# Mutating a minibinder against a LAGLIDADG homing endonuclease

The target is a homing endonuclease LAGLIDADG domain-containing protein from Candidatus Shapirobacteria.

Target sequence, possibly a single domain: MNIVHQQERHFSKRRDLFNYFAGFVEGEGCFSVSIKPFAQMKHGWMVDPMFSLYQHEKNRNILELFQSEMHCGYIVKEGSKPEVLVYIVDNRRTLEEVIIPFFNKYGFLGTKKNDFLIFQKIISMMSQKLHLEKEGLIEIVKLAFQMNQQGKGRKYTAEQIISSLNESSETTR

Starting minibinder sequence: NEREDLLRRARALYDKYSAELAANGVDPYFDPDEGYGEDDAKDDDDRKRLKAYILRKIIDELEFGDEDIIFDEESLQRFQ

Predicted starting complex, target first:
Amino acid sequence: MNIVHQQERHFSKRRDLFNYFAGFVEGEGCFSVSIKPFAQMKHGWMVDPMFSLYQHEKNRNILELFQSEMHCGYIVKEGSKPEVLVYIVDNRRTLEEVIIPFFNKYGFLGTKKNDFLIFQKIISMMSQKLHLEKEGLIEIVKLAFQMNQQGKGRKYTAEQIISSLNESSETTR
Amino acid sequence: NEREDLLRRARALYDKYSAELAANGVDPYFDPDEGYGEDDAKDDDDRKRLKAYILRKIIDELEFGDEDIIFDEESLQRFQ
């Protein structure tokens, strides 16, 4: 086997693994953007993006392999289902520098593509500090509420959040 | 400077809480449906998980240079 053929087989193995991970995320992954009360923000709301990947504990080594290849994230018990584990990346810089580039390169073929594109847009808006301003936060909320998020629930409606922000503005006297 | 000192101390406190939680076998904060919050904390470990989570979010904002975030000596002492 010559050097060029050996390098092609190496790239094919790693490409196959990463394409497997992308396909695996299509079924088991979740991109979410939570909007939560946050006393340290002047407008009172936090934008909390997260990537998560669910797996039965007997397949823990799949999550550990992904964690090892990505060099980030942590694994927890799902809590409500004791045999389910969750791989999580919720650090803003890691999402921007590792997770987003990975899925831009290896892509999605199904319904996760829309969620990923919105997720990426919101993280980009946060990097421009738009989440710190009322108008930018309102646009982020509108985008976030278009996400499926694997059916993940929300505590507050978009209308509740936007109304809260507008009432803040009106109480300035 | 004082802002850098607060950030360094916030990181140290976060690391301390993370180590204590790990030593007790307590997972980091995770809210699968966005509905779990401070009012749902059932014991001191849950409260510490939530404190660590909030502290990390403060640290993230400070590292991105958000000088408008409300975080001073009094705020840091509230986590201690």

All structures and binding outcomes here come from computation, and none has been measured.

1. What do D27I and F30I do to a binder loop where Asp27 touches target Val76 and the Lys77 backbone, and Phe30 rests on target Met50, Val76, Glu78, Val86 and Ile88? Predicted affinity is lower, so the starting design remains the incumbent, the best so far and the basis for the next variant. Ile27 meets target Tyr74 and Val76, while Ile30 touches only Lys36. A branched side chain may cover the largely hydrophobic patch less well than a phenyl ring.

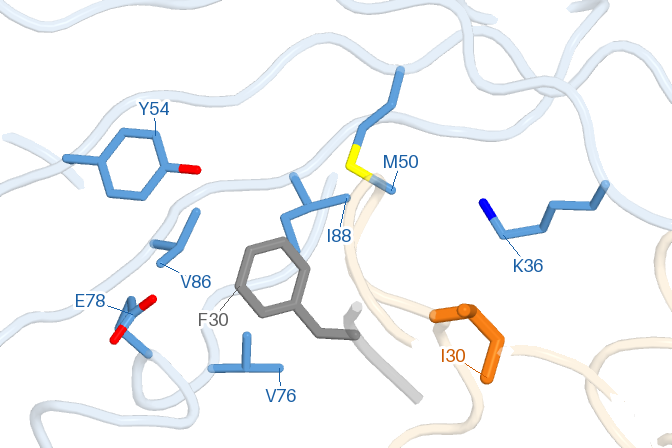
F30I near target Met50, Val76 and Ile88, with the old side chain gray, the new one orange and target residues blue. Dashes in these pictures mark polar contacts in a single prediction; the description keeps to bonds found in a majority of the models.

2. Binder Glu34 touches target Ser34, Arg154 and the Ile35 backbone, and binder Asp68 forms a salt bridge with target Lys42; what follows from E34K and D68Y? Predicted affinity is much lower. Tyr68 reaches target Lys42, Leu132 and Glu133, but Lys34 finds no lasting partner, perhaps repelled by the target's nearby positive charges.

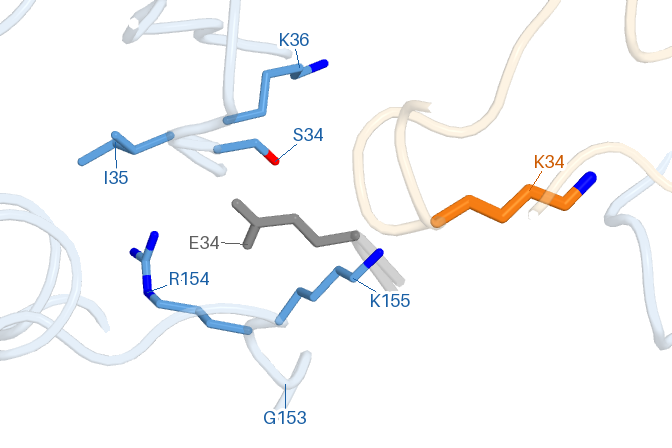
E34K beside target Ser34, Ile35 and Arg154.

3. Suppose E34D shortens that same loop acid while K57A trims Lys57, which extends from the binder's second helix to target Phe38, Met46, Asp48 and the Asp90 backbone? The pair is predicted to be strongly deleterious. Asp34 only grazes its site, and Ala57 retains just target Phe38. Losing the salt bridge to target Asp48 plausibly contributes.

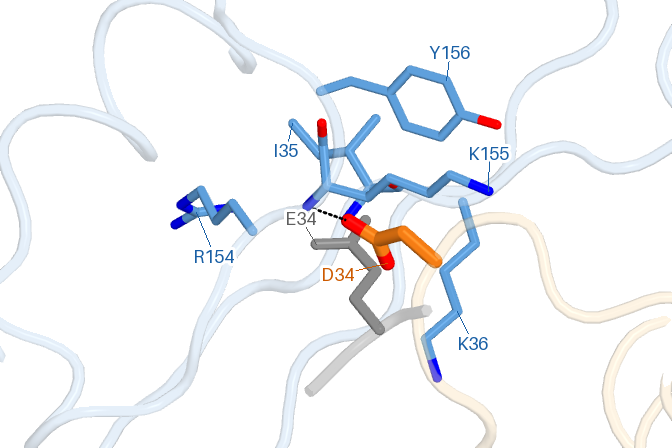
E34D near target Ile35 and Arg154, with the old binder overlaid on the new pose.

4. How does the binder fare with P28W and D68Y, replacing a proline against target Tyr74 and Val76 and the acid paired with target Lys42? Its predicted affinity is lower. Trp28 hardly engages, Tyr68 contacts only target Leu132, and binder Asp27 loses its contacts. Either a disturbed loop or the missing salt bridge could be responsible.

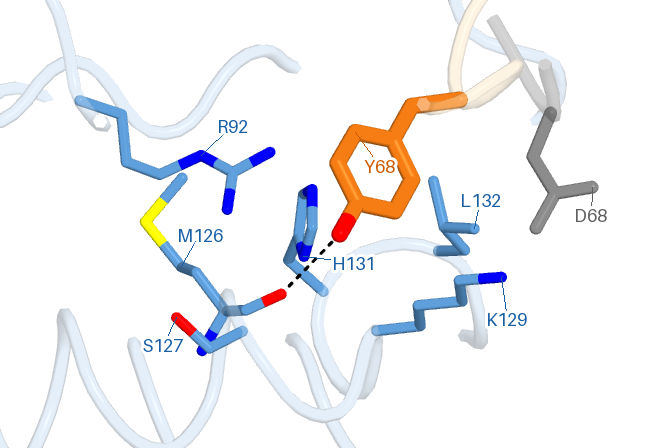
D68Y near target Lys129, His131 and Leu132, with the old binder overlaid on the new pose.

5. What if F30K puts a charge on the target patch around Val76, while K57I removes the charge facing target Asp48? The result is predicted to be strongly deleterious. The binder cannot be placed reliably, so its new contacts are unknown, though both mutations seem chemically mismatched to the original sites.

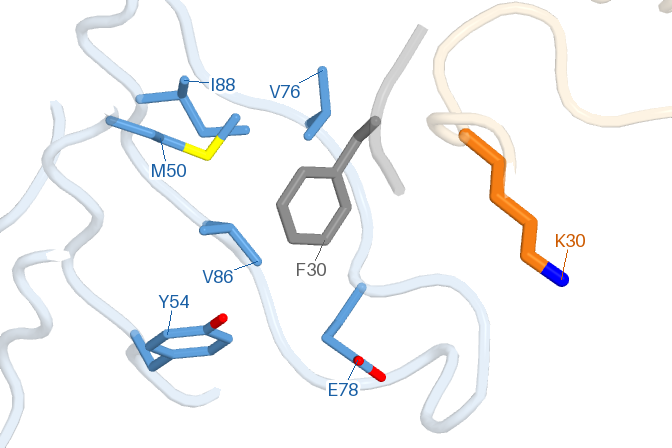
F30K with target Met50, Val76, Val86 and Ile88.

6. What happens when E34D, beside target Arg154, accompanies R56K, at a second-helix arginine paired with target Asp90? The variant is predicted to be neutral, and the incumbent stays. Lys56 keeps the salt bridge, and Asp34 keeps the glutamate's partners while adding target Lys155. Conserving charge appears sufficient here, which casts suspicion on K57A in variant 3.

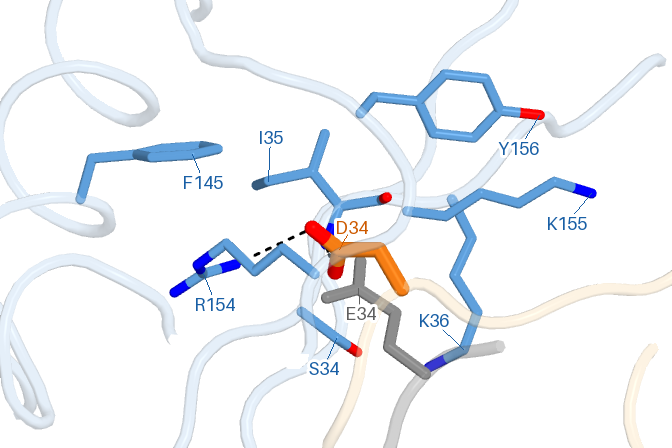
E34D among target Ser34, Ile35, Arg154 and Lys155.

7. Binder Lys57 pairs with target Asp48, while binder Asp60 merely brushes target Asp90, Asn91 and Arg92; what comes of K57W and D60N? Predicted affinity is much lower. Trp57 lies against target Phe38, Met41, Met46 and Asp48, and Asn60 against target Asn91. The added packing probably cannot replace the charge pair.

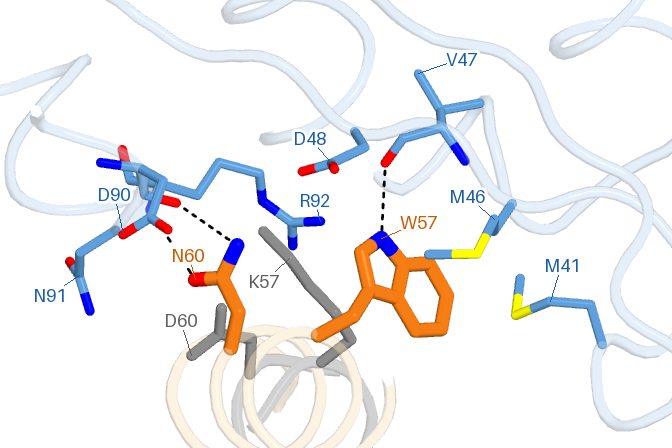
K57W and D60N near target Met46, Asp48 and Asn91.

8. What is the effect of F30Y, on the target's Val76 patch, with E61Q, at a second-helix acid that pairs with target Arg92 and hydrogen-bonds to His131? Together they are predicted to be deleterious. Tyr30 holds no stable contact, and Gln61 loses both partners. The patch may disfavor a hydroxyl, and an amide cannot form the salt bridge.

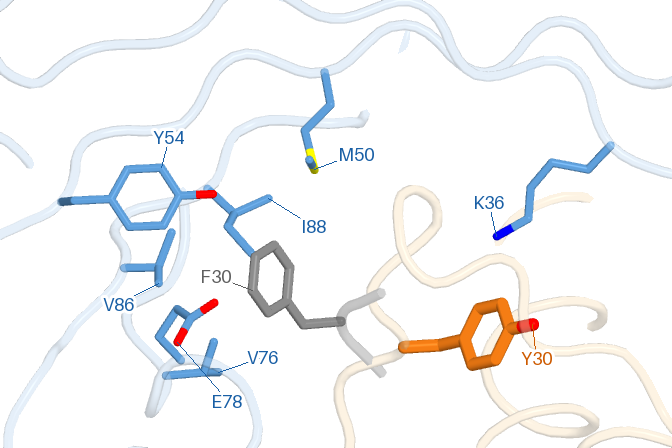
F30Y near target Met50, Val76 and Ile88.

9. Binder Tyr29 skims target Lys36 and Tyr74; how does Y29F fare alongside K57M, at the lysine paired with target Asp48? Predicted affinity is lower. Phe29 stays peripheral, while Met57 fits against target Phe38, Met46 and Asp48 without lysine's salt bridge or hydrogen bond. This suggests that position 57 needs more than a long side chain.

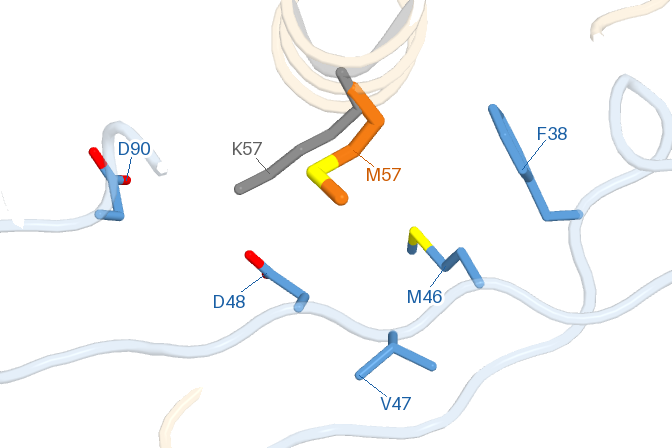
K57M beside target Phe38, Met46, Asp48 and Asp90.

10. What do F64G and I69L do, given that binder Phe64 leans on target Arg92 and Arg93, and binder Ile69 on target Phe38 and Gln40? Predicted affinity is higher, and this variant becomes the incumbent. Gly64 makes little contact, and Leu69 meets target Met41. Elsewhere, binder Tyr29 settles onto target Tyr74, Val76 and Ile88 as binder Asp27 withdraws. Glycine at the helix end may permit this rearrangement, but the local contacts do not explain the gain.

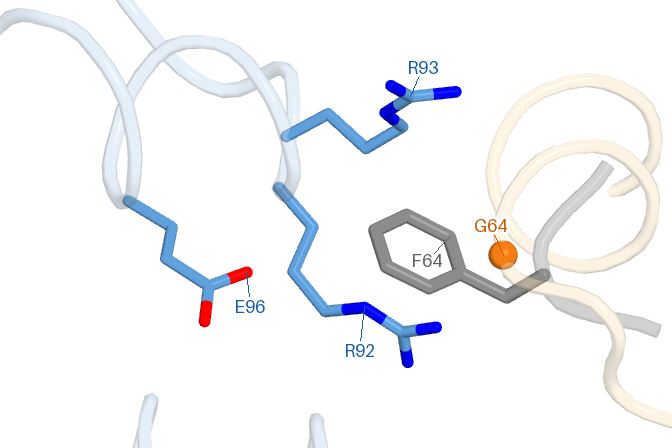
F64G near target Arg92, Arg93 and Glu96.

11. In this incumbent, Ile54 touches target Phe38, while Asp66 pairs with target Arg92 and contacts His131 and Leu132; what about I54E with D66N? The combination is predicted to be beneficial, and both mutations join the incumbent. Glu54 still touches target Phe38, whereas Asn66 keeps only target Leu132. With polar bonds lost, the contacts offer no clear explanation.

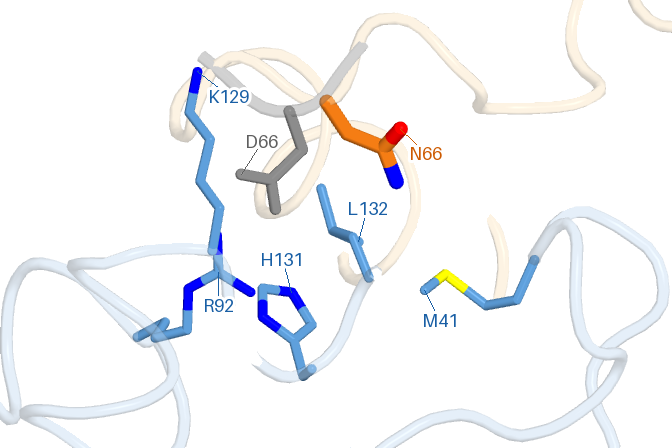
D66N near target Arg92, His131 and Leu132.

12. Binder Arg11, in the first helix, has no regular target partner, while binder Asp31 pairs with target Lys36 and Lys152 close to Asp48; do R11Q and D31H matter? Predicted affinity is essentially unchanged, and neither is kept. Gln11 remains unengaged, and His31 hydrogen-bonds to target Asp48 and Asp90. New bonds and relief of acid repulsion may offset the lost salt bridges.

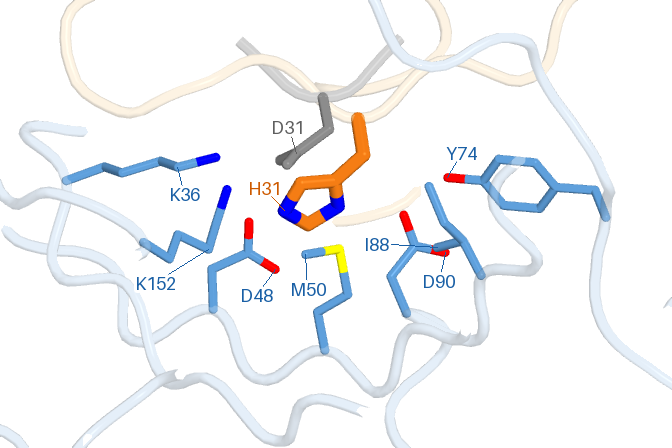
D31H among target Lys36, Asp48, Asp90 and Lys152.

13. What results from R56I and E61K, at the binder's salt bridges to target Asp90 and Arg92? Predicted affinity is much lower, and no trustworthy arrangement of the complex emerges. Neither original charge pair is possible, and Lys61 may also repel target Arg92.

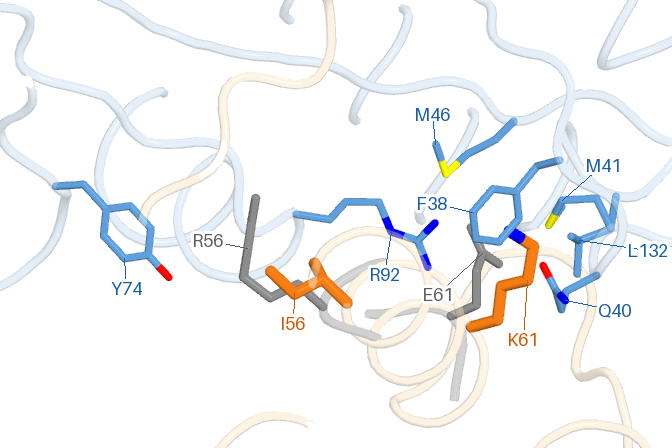
E61K and R56I near target Met41, Tyr74 and Arg92, with the variant overlaid on the earlier design's pose.

14. Binder Glu34 now pairs with target Arg154 and hydrogen-bonds to the Ile35 and Lys155 backbones, while binder Gly35 skims target Pro37, Lys155 and Tyr156; how do E34W and G35S fare? They are predicted to be deleterious. Both new residues make only glancing contact. Tryptophan presumably cannot replace a carboxylate in this polar site, though losing glycine's flexibility may also matter.

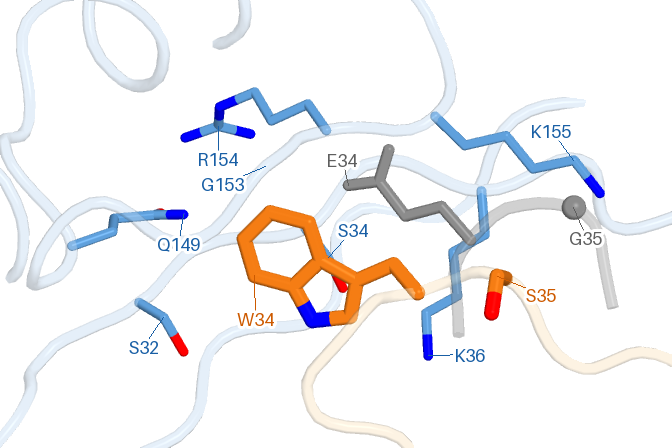
E34W and G35S near target Lys36, Arg154 and Lys155.

15. What if R56K, opposite target Asp90, comes with L69A, at a loop leucine now resting on target Gln40? Predicted affinity is much lower. Lys56 preserves the salt bridge, but Ala69 scarcely reaches its partner, and binder Lys57 loses target Phe38. Since R56K is tolerated in variant 6, reduced bulk at position 69 is the likelier cause, although the backgrounds differ.

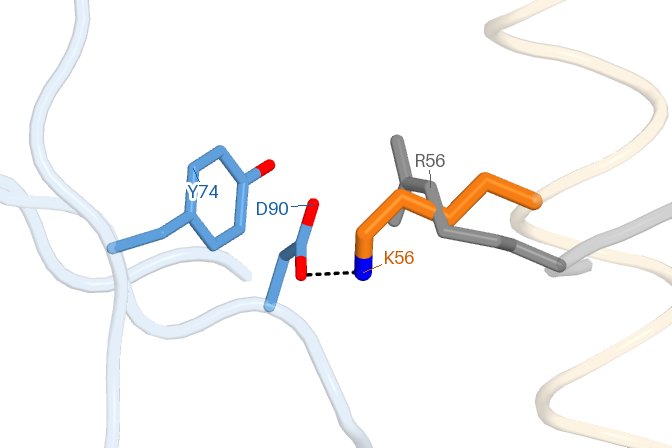
R56K beside target Tyr74 and Asp90.

16. Binder Asp27 now only brushes target Val76, and binder Ile58 sits against target Phe38 and Gln40; what do D27P and I58A bring? The variant is predicted to be deleterious. Pro27 has no persistent contact, Ala58 just grazes target Phe38, and binder Tyr29 loses target Tyr74 and Asp90. Thinner helix packing or the shifted loop could explain this.

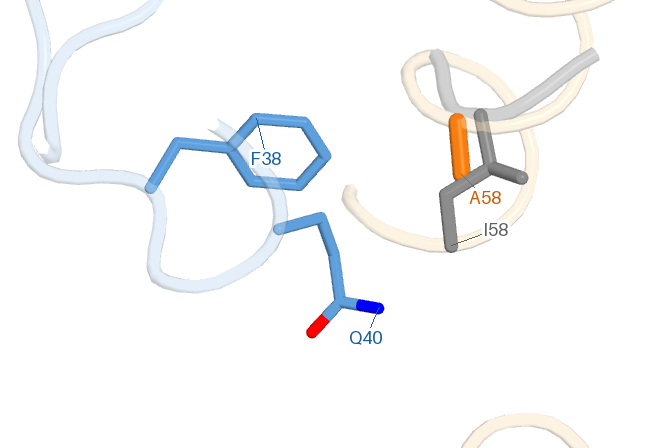
I58A beside target Phe38 and Gln40.

17. How do the amides of E34N and D68Q compare with the acids contacting target Arg154 and Lys42? Predicted affinity is lower. Asn34 holds only target Ser34, Gln68 makes scant contact, and binder Tyr29 leaves its hydrophobic patch. Both basic target sites probably prefer a negative partner.

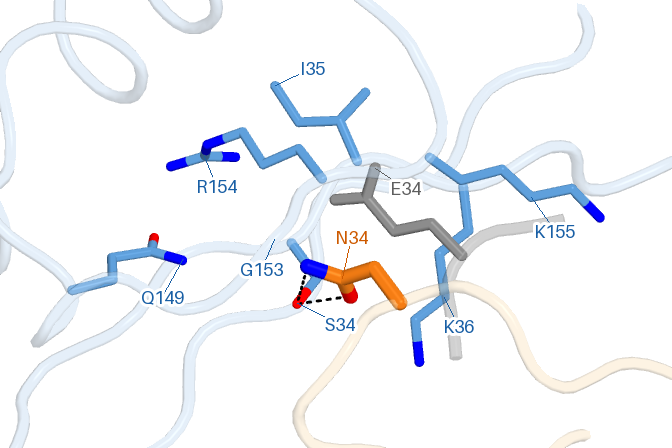
E34N near target Ser34, Arg154 and Lys155.

The best design overall is variant 11, which carries I54E, F64G, D66N and I69L and has higher predicted affinity than the start.

Final sequence: NEREDLLRRARALYDKYSAELAANGVDPYFDPDEGYGEDDAKDDDDRKRLKAYELRKIIDELEGGNEDLIFDEESLQRFQ

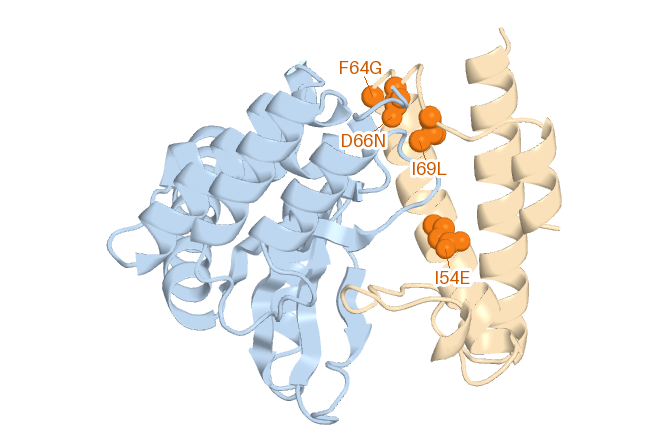
The whole final complex, with the target pale blue, the binder pale orange and side chains that differ from the start as orange spheres.

Because the mutations come in pairs, preferences at single positions are inferences. Along the binder's second helix, the predictions favor complementary charges: lysine at 57 for target Asp48, arginine or lysine at 56 for target Asp90, and glutamate at 61 for target Arg92. They also favor sizeable aliphatic side chains at binder positions 58 and 69, near target Phe38 and Gln40.

In the binder's loops, the predictions favor an acid at 34 beside target Arg154 and aspartate at 68 near target Lys42. The target patch around Val76 and Ile88 suits an aromatic ring, supplied first by binder Phe30 and finally by Tyr29. Binder Gly64 with Leu69, and Glu54 with Asn66, are favored as pairs, while position 31 tolerates histidine. The predictions argue against removing or reversing the key charges, exchanging Lys57 for a hydrophobic residue, replacing Phe30 in the starting loop, or trimming positions 58 and 69 to alanine.